Biochemist: A phenylalanine on a helix sits amid the hydrophobic site on our target, gamma-interferon-inducible lysosomal thiol reductase from Ditrysia.

The target sequence is: MKTLLIVCLIALSYGVLAKNKKADDNKVKIAVYYESLCPDSKKFITTQLAPVWRDFRGLVKVKMVPYGKSTHDKINGNWSFICHHGPDECYGNKIQACVLKDRSLLDTEKMEIVICLMGQASPDKSIDTCLNVVNKASESSKLKRCASGEQGDNLLASYGDKTDSVMRPLGFVPTIIINEVRNSHSTHMTSTYCKLL

The starting nanobody, numbered sequentially rather than by an antibody scheme, is: DVQLVESGGGLVQAGGSLRLSCAASGFTLSDYNVYWGRQAPGKGREWVSGIISIFNVPAYAKSVKGRFTISRDNAKNTLYLQMNNLKPEDTALYYCARPSLSPSKSDYWGQGTQVTVSS

A model of the two together, with the target as the first chain:
């Protein structure tokens, strides 16, 4: 835990909150922009993020954004990706994108699976191990099909668009953005941008 | 040895204020996630406020946001909870805590300090 130095910058921003998120307006929102085979992403998620999510679950909301320094383009109508750590990272990002969007999983199960994956030596090859952690081995075939097919491509491209809205390509990985609303009826939001050193 | 000692509780009328203190020893307060919780008689424990230490970001339960302010003094190794506009439903035993680094071990917490808000 103490082996990571984190530098944060604070910005006050004006924003309009989505109607369907009023129940979460009082929580601190932590968005983590990461990639599946990045050692710094693995270390941050397992040693820093996981304790925060588990200990402060009633006070924080965590959003995981797998993509990192990847790029994506359409070639002959299909998505093509170049991932920072090679094709295995692309698959690792897609399997995590598929987990995060799987409607058969609870939000708590999604988080535990992603944390488990990032704790494995090969996150891209560990979906079965981590599904067992939440007793969801039945999702294995569906998630692998998603990660290998058009659904996974579309999901990763969507996470890529979200990442590119921060910076294209992302300048450091992981990038952590912390957003909080000081009053549940306020249009003001405090955004904190953090990176590992 | 890890110790957390709460103080500053007492009896106060509705609308009043109290400042709770939590003196930490055996560890550096700024290196850990720390929080205030409370437990009213006959009710379960409730998260009140915490500092997410790695980001230095305070977080608050909905019931206290805007009325309570968490802070810390690193030189004194002390966590504070400023409670303003107190309501009878804030009556509880208030405790500070530090999560265990191991998921198999319980959190460290103090004995607590009683806050009683009369109408």
């Amino acid at each position: 835990m103490k082996t990571l130095l984190i530098v944060c910058l604070i910005a006050l921003s004006y924003g309009v909150l989505a109607k369907n998120k009023k129940a979460d307006d009082n929580k601190v929102k932590i968005a983590v922009y990461y990639e599946s085979l990045c050692p710094d992403s693995k270390k941050f998620i397992t040693t820093q993020l996981a304790p925060v999510w588990r200990d402060f679950r009633g006070l924080v909301k965590v959003k995981m954004v797998p993509y990192g320094k990847s790029t994506h383009d359409k070639i002959n109508g299909n998505w093509s990706f170049i991932c920072h750590h090679g094709p295995d990272e692309c698959y690792g990002n897609k399997i995590q994108a598929c987990v995060l969007k799987d409607r058969s999983l609870l939000d708590t199960e999604k988080m535990e699976i992603v944390i488990c994956l990032m704790g494995q030596a090969s996150p891209d090859k560990s979906i079965d191990t981590c599904l067992n952690v939440v007793n969801k081995a039945s999702e294995s075939s569906k998630l692998k099909r998603c990660a290998s097919g058009e659904q996974g491509d579309n999901l990763l491209a969507s996470y890529g668009d979200k990442t590119d809205s921060v910076m294209r390509p992302l300048g450091f990985v992981p990038t952590i953005i912390i957003n909080e609303v000081r009053n549940s009826h306020s249009t003001h939001m405090t955004s904190t941008y953090c990176k590992l050193l | 040895d890890v110790q957390l000692v709460e103080s500053g509780g007492g009896l106060v009328q509705a609308g009043g204020s109290l400042r709770l203190s939590c003196a930490a020893s055996g560890f550096t307060l700024s290196d850990y996630n720390v929080y205030w919780g409370r437990q009213a008689p006959g009710k379960g424990r409730e998260w009140v406020s915490g500092i997410i230490s790695i980001f230095n970001v305070p977080a608050y339960a909905k019931s206290v946001k805007g009325r309570f302010t968490i802070s810390r003094d690193n030189a004194k190794n002390t966590l504070y909870l400023q409670m303003n506009n107190l309501k009878p439903e804030d009556t509880a035993l208030y405790y500070c805590a530090r999560p265990s680094l191991s998921p198999s071990k319980s959190d460290y917490w103090g004995q607590g300090t009683q806050v009683t808000v009369s109408s």

Structural biologist: Every structure and binding effect we discuss is computed, not measured.

Biochemist: What does the first step, G50W+I51L+I52Y+V57Y in CDR2, do?

Structural biologist: It is predicted to impair binding severely. In the parent, our best design so far, Ile52 rests against that phenylalanine, target Phe56, along with Val28, Val52 and Val60. The variant has no reliable pose; three new aromatic rings may overcrowd the site.

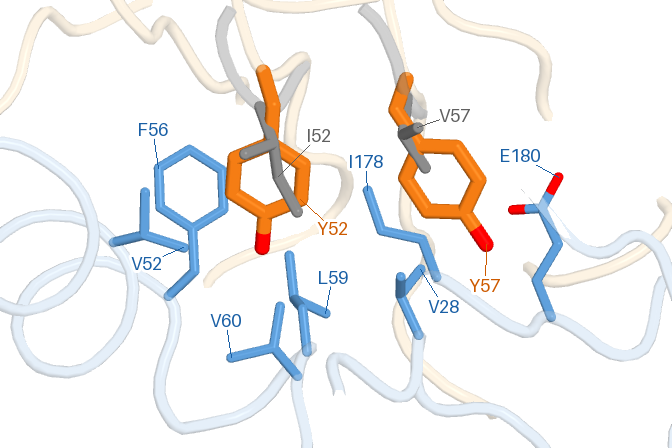
I52Y+V57Y overlaid on the parent's pose, old side chains gray and new orange, with target Val28, Val52, Phe56, Leu59, Val60, Ile178 and Glu180 blue. Throughout, dashed lines are the polar contacts of just the one model drawn; the text counts only contacts that most of the models share.

Biochemist: And V57A alone?

Structural biologist: That is predicted to impair binding sharply. Binder Val57 lies against target Val28 and Ile178, and alanine is probably too short to bridge them.

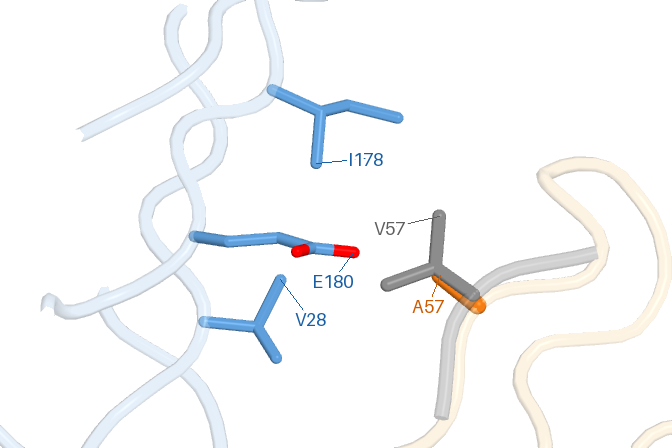
V57A with target Val28, Ile178 and Glu180.

Biochemist: What about S100G in CDR3?

Structural biologist: Predicted binding is essentially unchanged, so the parent stays. Binder Ser100 has no stable contact, while glycine grazes target Asp55. Binder Ile54 also picks up target Val52, without evident benefit.

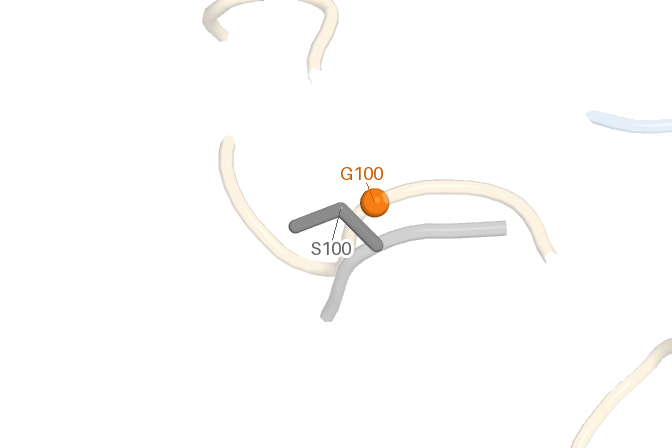
S100G, with no target residue near enough to draw.

Biochemist: How does N33I+P58W, spanning CDR1 and CDR2, fare?

Structural biologist: The pair is predicted to impair binding greatly. Binder Asn33 leans on target Phe56, and binder Pro58 skims target Val28 and Glu180. Without a trustworthy new pose, neither mutation can be singled out.

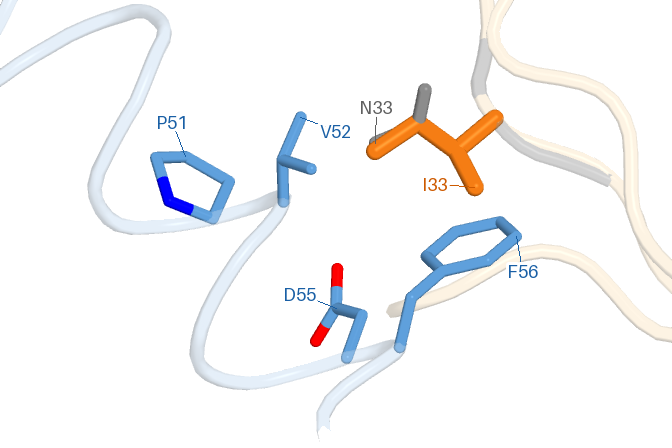
N33I overlaid on the parent's pose, with target Pro51, Val52, Asp55 and Phe56.

Biochemist: And V57I+L101G+S102G+S106K, mostly in CDR3?

Structural biologist: This is predicted to improve binding and becomes the parent. Binder Ile57 keeps target Ile178 but loses Val28. Where binder Leu101 and Ser102 make no lasting contact, Gly101 hydrogen-bonds through its backbone to target Asp55, and Gly102 brushes target Arg54. Binder Lys106 stays clear. Glycine may let the backbone approach the carboxylate, though no mutation is isolated.

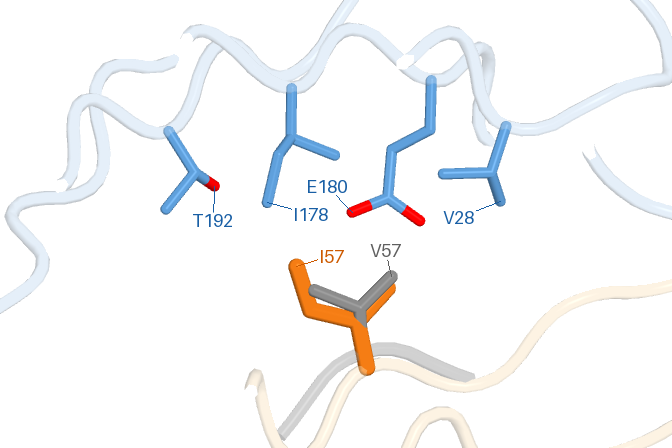
V57I with target Val28, Ile178, Glu180 and Thr192.

Biochemist: What comes of I54V+I57V+G101L+S104R?

Structural biologist: It is predicted to impair binding. Binder Val54 trades target Val52 for Ile6, binder Val57 regains target Val28, and binder Arg104 finds no partner. Restoring Leu101 removes the backbone bond to target Asp55, and binder Asn33 stops packing there too, plausibly contributing to the loss.

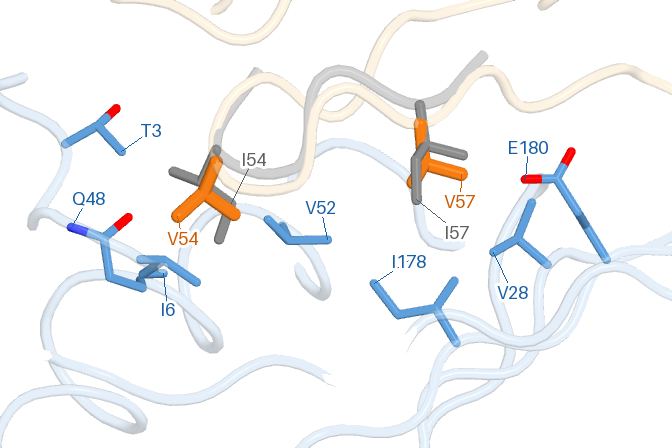
I54V+I57V with target Thr3, Ile6, Val28, Gln48, Val52, Ile178 and Glu180.

Biochemist: What about N33W?

Structural biologist: Tryptophan is predicted to impair binding drastically. The parent's Asn33 hydrogen-bonds to target Asp55 while nestling against Phe56. A bulky indole probably cannot reproduce that compact polar fit.

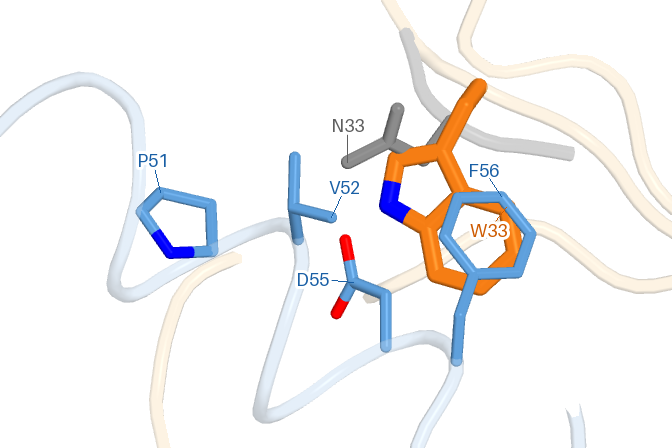
N33W overlaid on the parent's pose, with target Pro51, Val52, Asp55 and Phe56.

Biochemist: And I52V+P99M+S100G+G101D?

Structural biologist: Together they are predicted to impair binding heavily, leaving no dependable pose. Valine trims binder Ile52 in its hydrophobic patch. Binder residues 99 to 101 all adjoin target Asp55 in the parent, so a new aspartate there may be repelled.

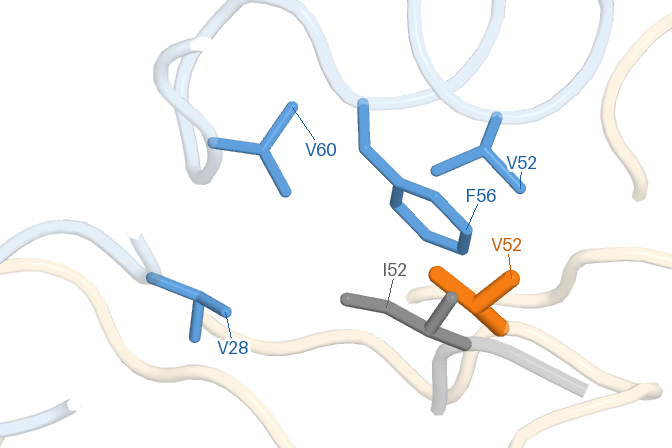
I52V overlaid on the parent's pose, with target Val28, Val52, Phe56 and Val60.

Biochemist: How about Y35H+I52L+F55L+A59D?

Structural biologist: This step is predicted to impair binding severely. In the parent, Tyr35 meets target Phe56, Ala59 meets target Leu59, and Phe55 sits among target Phe44, Ile176, Ile178 and Cys194. Losing that last ring or placing a charge against leucine could each be costly.

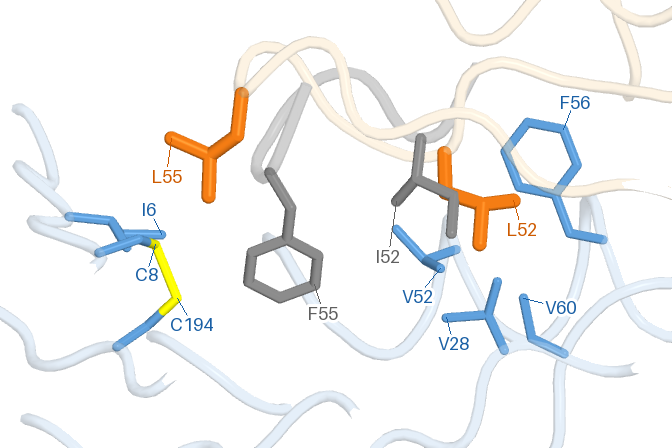
F55L+I52L overlaid on the parent's pose, with target Ile6, Cys8, Val28, Val52, Phe56, Val60 and Cys194.

Biochemist: What does N33Y+I52G do?

Structural biologist: It is predicted to impair binding greatly. Both parent residues touch target Phe56. Glycine deletes a hydrophobic side chain, while tyrosine probably disrupts the hydrogen bond to target Asp55.

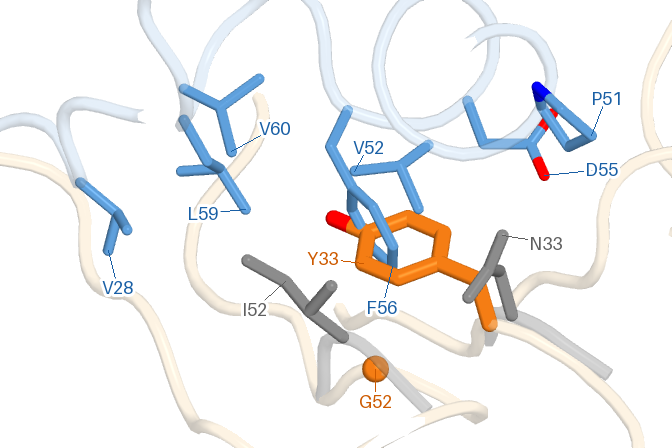
N33Y+I52G overlaid on the parent's pose, with target Val28, Pro51, Val52, Asp55, Phe56, Leu59 and Val60.

Biochemist: And P58R+A59M in CDR2?

Structural biologist: Predicted binding holds about level, and the parent is kept. Binder Met59 reaches beyond target Leu59 to Val28, Phe56 and Val60, while binder Arg58 loses proline's glancing contacts. Other packing shifts, including binder Tyr35 leaving target Phe56, may cancel the gain.

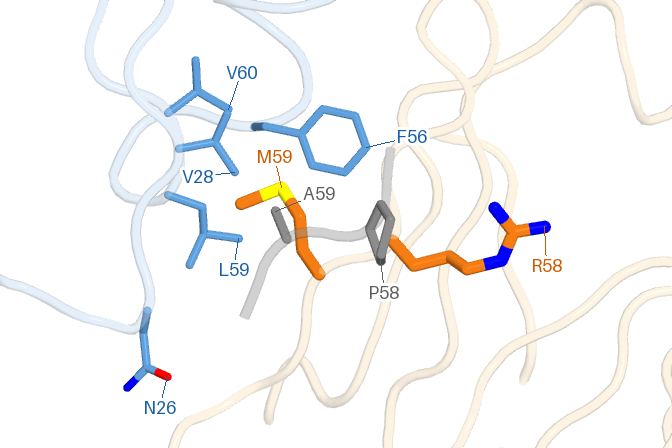
A59M+P58R with target Asn26, Val28, Phe56, Leu59 and Val60.

Biochemist: What happens with N33S+I51N+I52V+P58I?

Structural biologist: These mutations are predicted to impair binding sharply. Binder Asn33 and Ile52 both shorten, perhaps falling short of target Asp55 and Phe56, but the pose is too uncertain to tell.

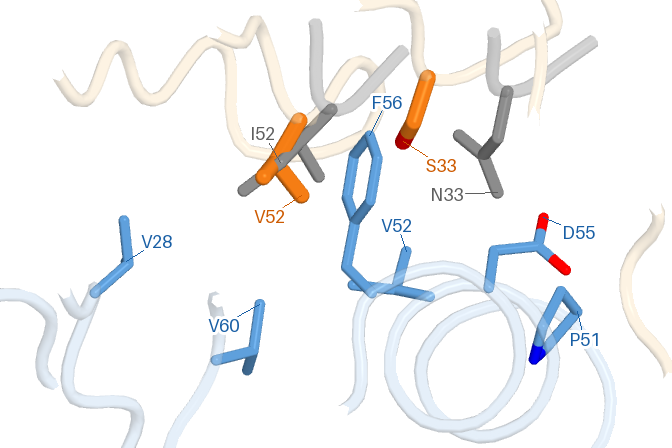
I52V+N33S with target Val28, Pro51, Val52, Asp55, Phe56 and Val60.

Biochemist: And V34I+I51L+I52L+G102P?

Structural biologist: That set is predicted to impair binding heavily. Of these binder residues, only Ile52 packs firmly in the parent. Leucine branches differently and may fit its patch poorly, or proline may stiffen CDR3 unfavorably.

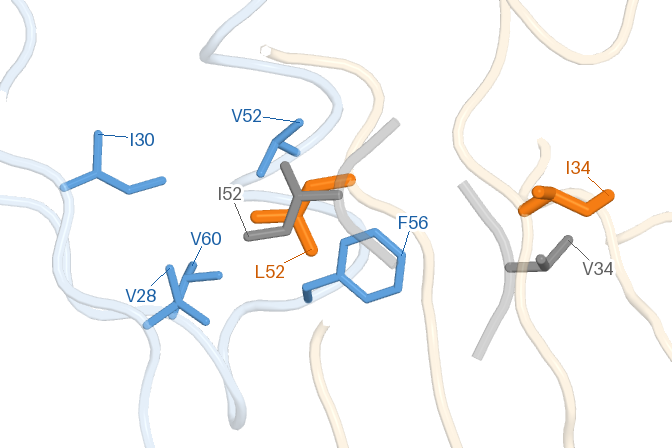
I52L+V34I with target Val28, Ile30, Val52, Phe56 and Val60.

Biochemist: What about P99G in CDR3?

Structural biologist: Glycine is predicted to improve binding and is carried forward. Binder Pro99 presses against target Asp55, which Gly99 only grazes, but binder Ser100 gains a backbone hydrogen bond to that aspartate. Removing the ring probably frees the loop to make it. Binder Ile57 also gains target Val28.

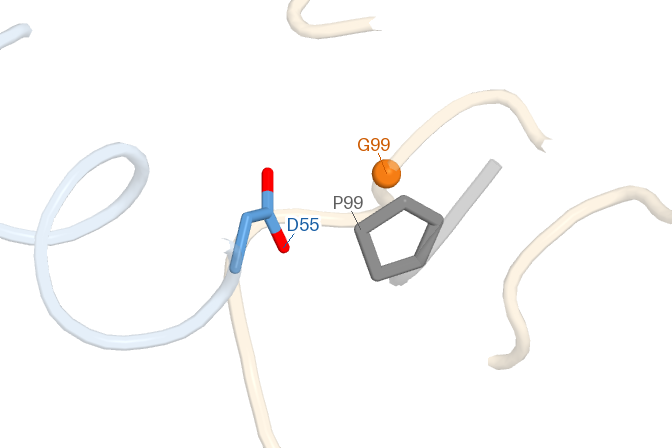
P99G with target Asp55.

Biochemist: And N33Y by itself?

Structural biologist: Alone, it is predicted to impair binding drastically, with no credible pose. As with tryptophan, the ring probably overfills the space where binder Asn33 meets target Asp55 and Phe56.

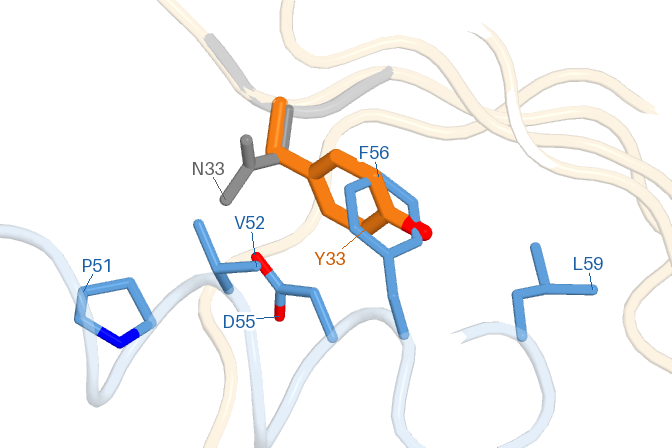
N33Y overlaid on the parent's pose, with target Pro51, Val52, Asp55, Phe56 and Leu59.

Biochemist: How does G50P+I51V+I52T+F55M fare?

Structural biologist: It is predicted to impair binding severely. Threonine would bring a hydroxyl toward target Val52, Phe56 and Val60, methionine lacks the flat face of binder Phe55, and proline may distort the backbone. Any could be responsible.

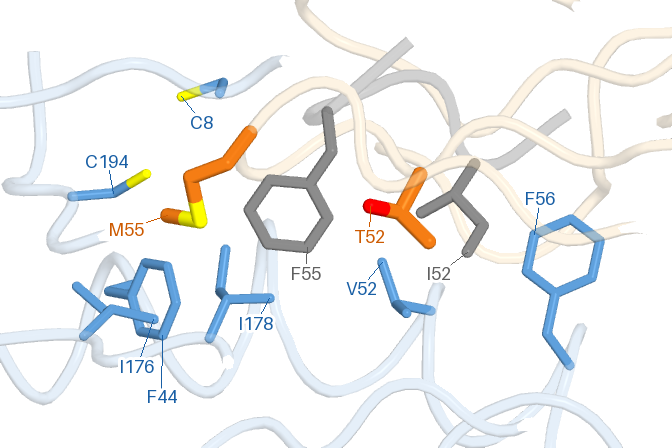
F55M+I52T with target Cys8, Phe44, Val52, Phe56, Ile176, Ile178 and Cys194.

Biochemist: And Y35L+S100G, in CDR1 and CDR3?

Structural biologist: The pair is predicted to improve binding, giving a new parent. Binder Leu35 keeps tyrosine's contact with target Phe56, and binder Gly100 keeps the backbone bond to target Asp55. Binder Trp47 loses a hydrogen bond and some packing, and binder Ile52 loses target Val60, so the contacts don't explain the gain.

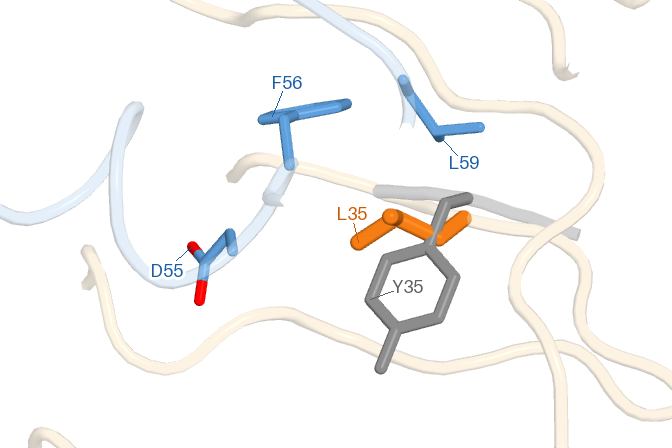
Y35L with target Asp55, Phe56 and Leu59.

Biochemist: Which design is best overall?

Structural biologist: That one, carrying Y35L+V57I+P99G+S100G+L101G+S102G+S106K. The combination is predicted to improve binding greatly over the start, with a confidently modelled interface.

Its sequence is: DVQLVESGGGLVQAGGSLRLSCAASGFTLSDYNVLWGRQAPGKGREWVSGIISIFNIPAYAKSVKGRFTISRDNAKNTLYLQMNNLKPEDTALYYCARGGGGPSKKDYWGQGTQVTVSS

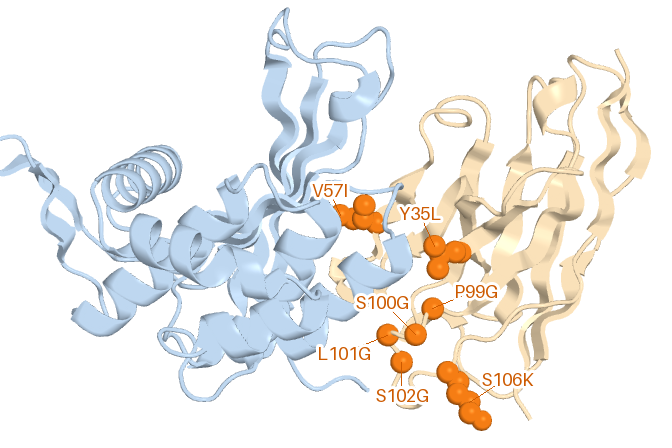
The final complex, target pale blue and binder pale orange, with side chains that differ from the start as orange spheres.

Biochemist: So what does this target want from a binder?

Structural biologist: The predictions favor a hydrophobic CDR2: Ile52 against target Val52 and Phe56, Ile54 against target Ile6, Gln48 and Val52, aromatic Phe55 by target Phe44 and Ile176, and valine or isoleucine at 57 against target Ile178. Binder Leu35 also covers target Phe56. In the framework, Trp47 meets target Leu59, and Lys65 hydrogen-bonds to the target backbone.

Around target Asp55, they favor the binder's compact, polar Asn33 and a glycine-rich CDR3 offering backbone hydrogen bonds from 100 and 101. Binder Asp107 remains close to that like charge, an untested liability.

They disfavor aromatics at binder position 33 and alanine at 57. Every variant replacing binder Ile52 or Phe55 also has much poorer predicted binding, though always alongside other mutations, so keeping both is the cautious choice.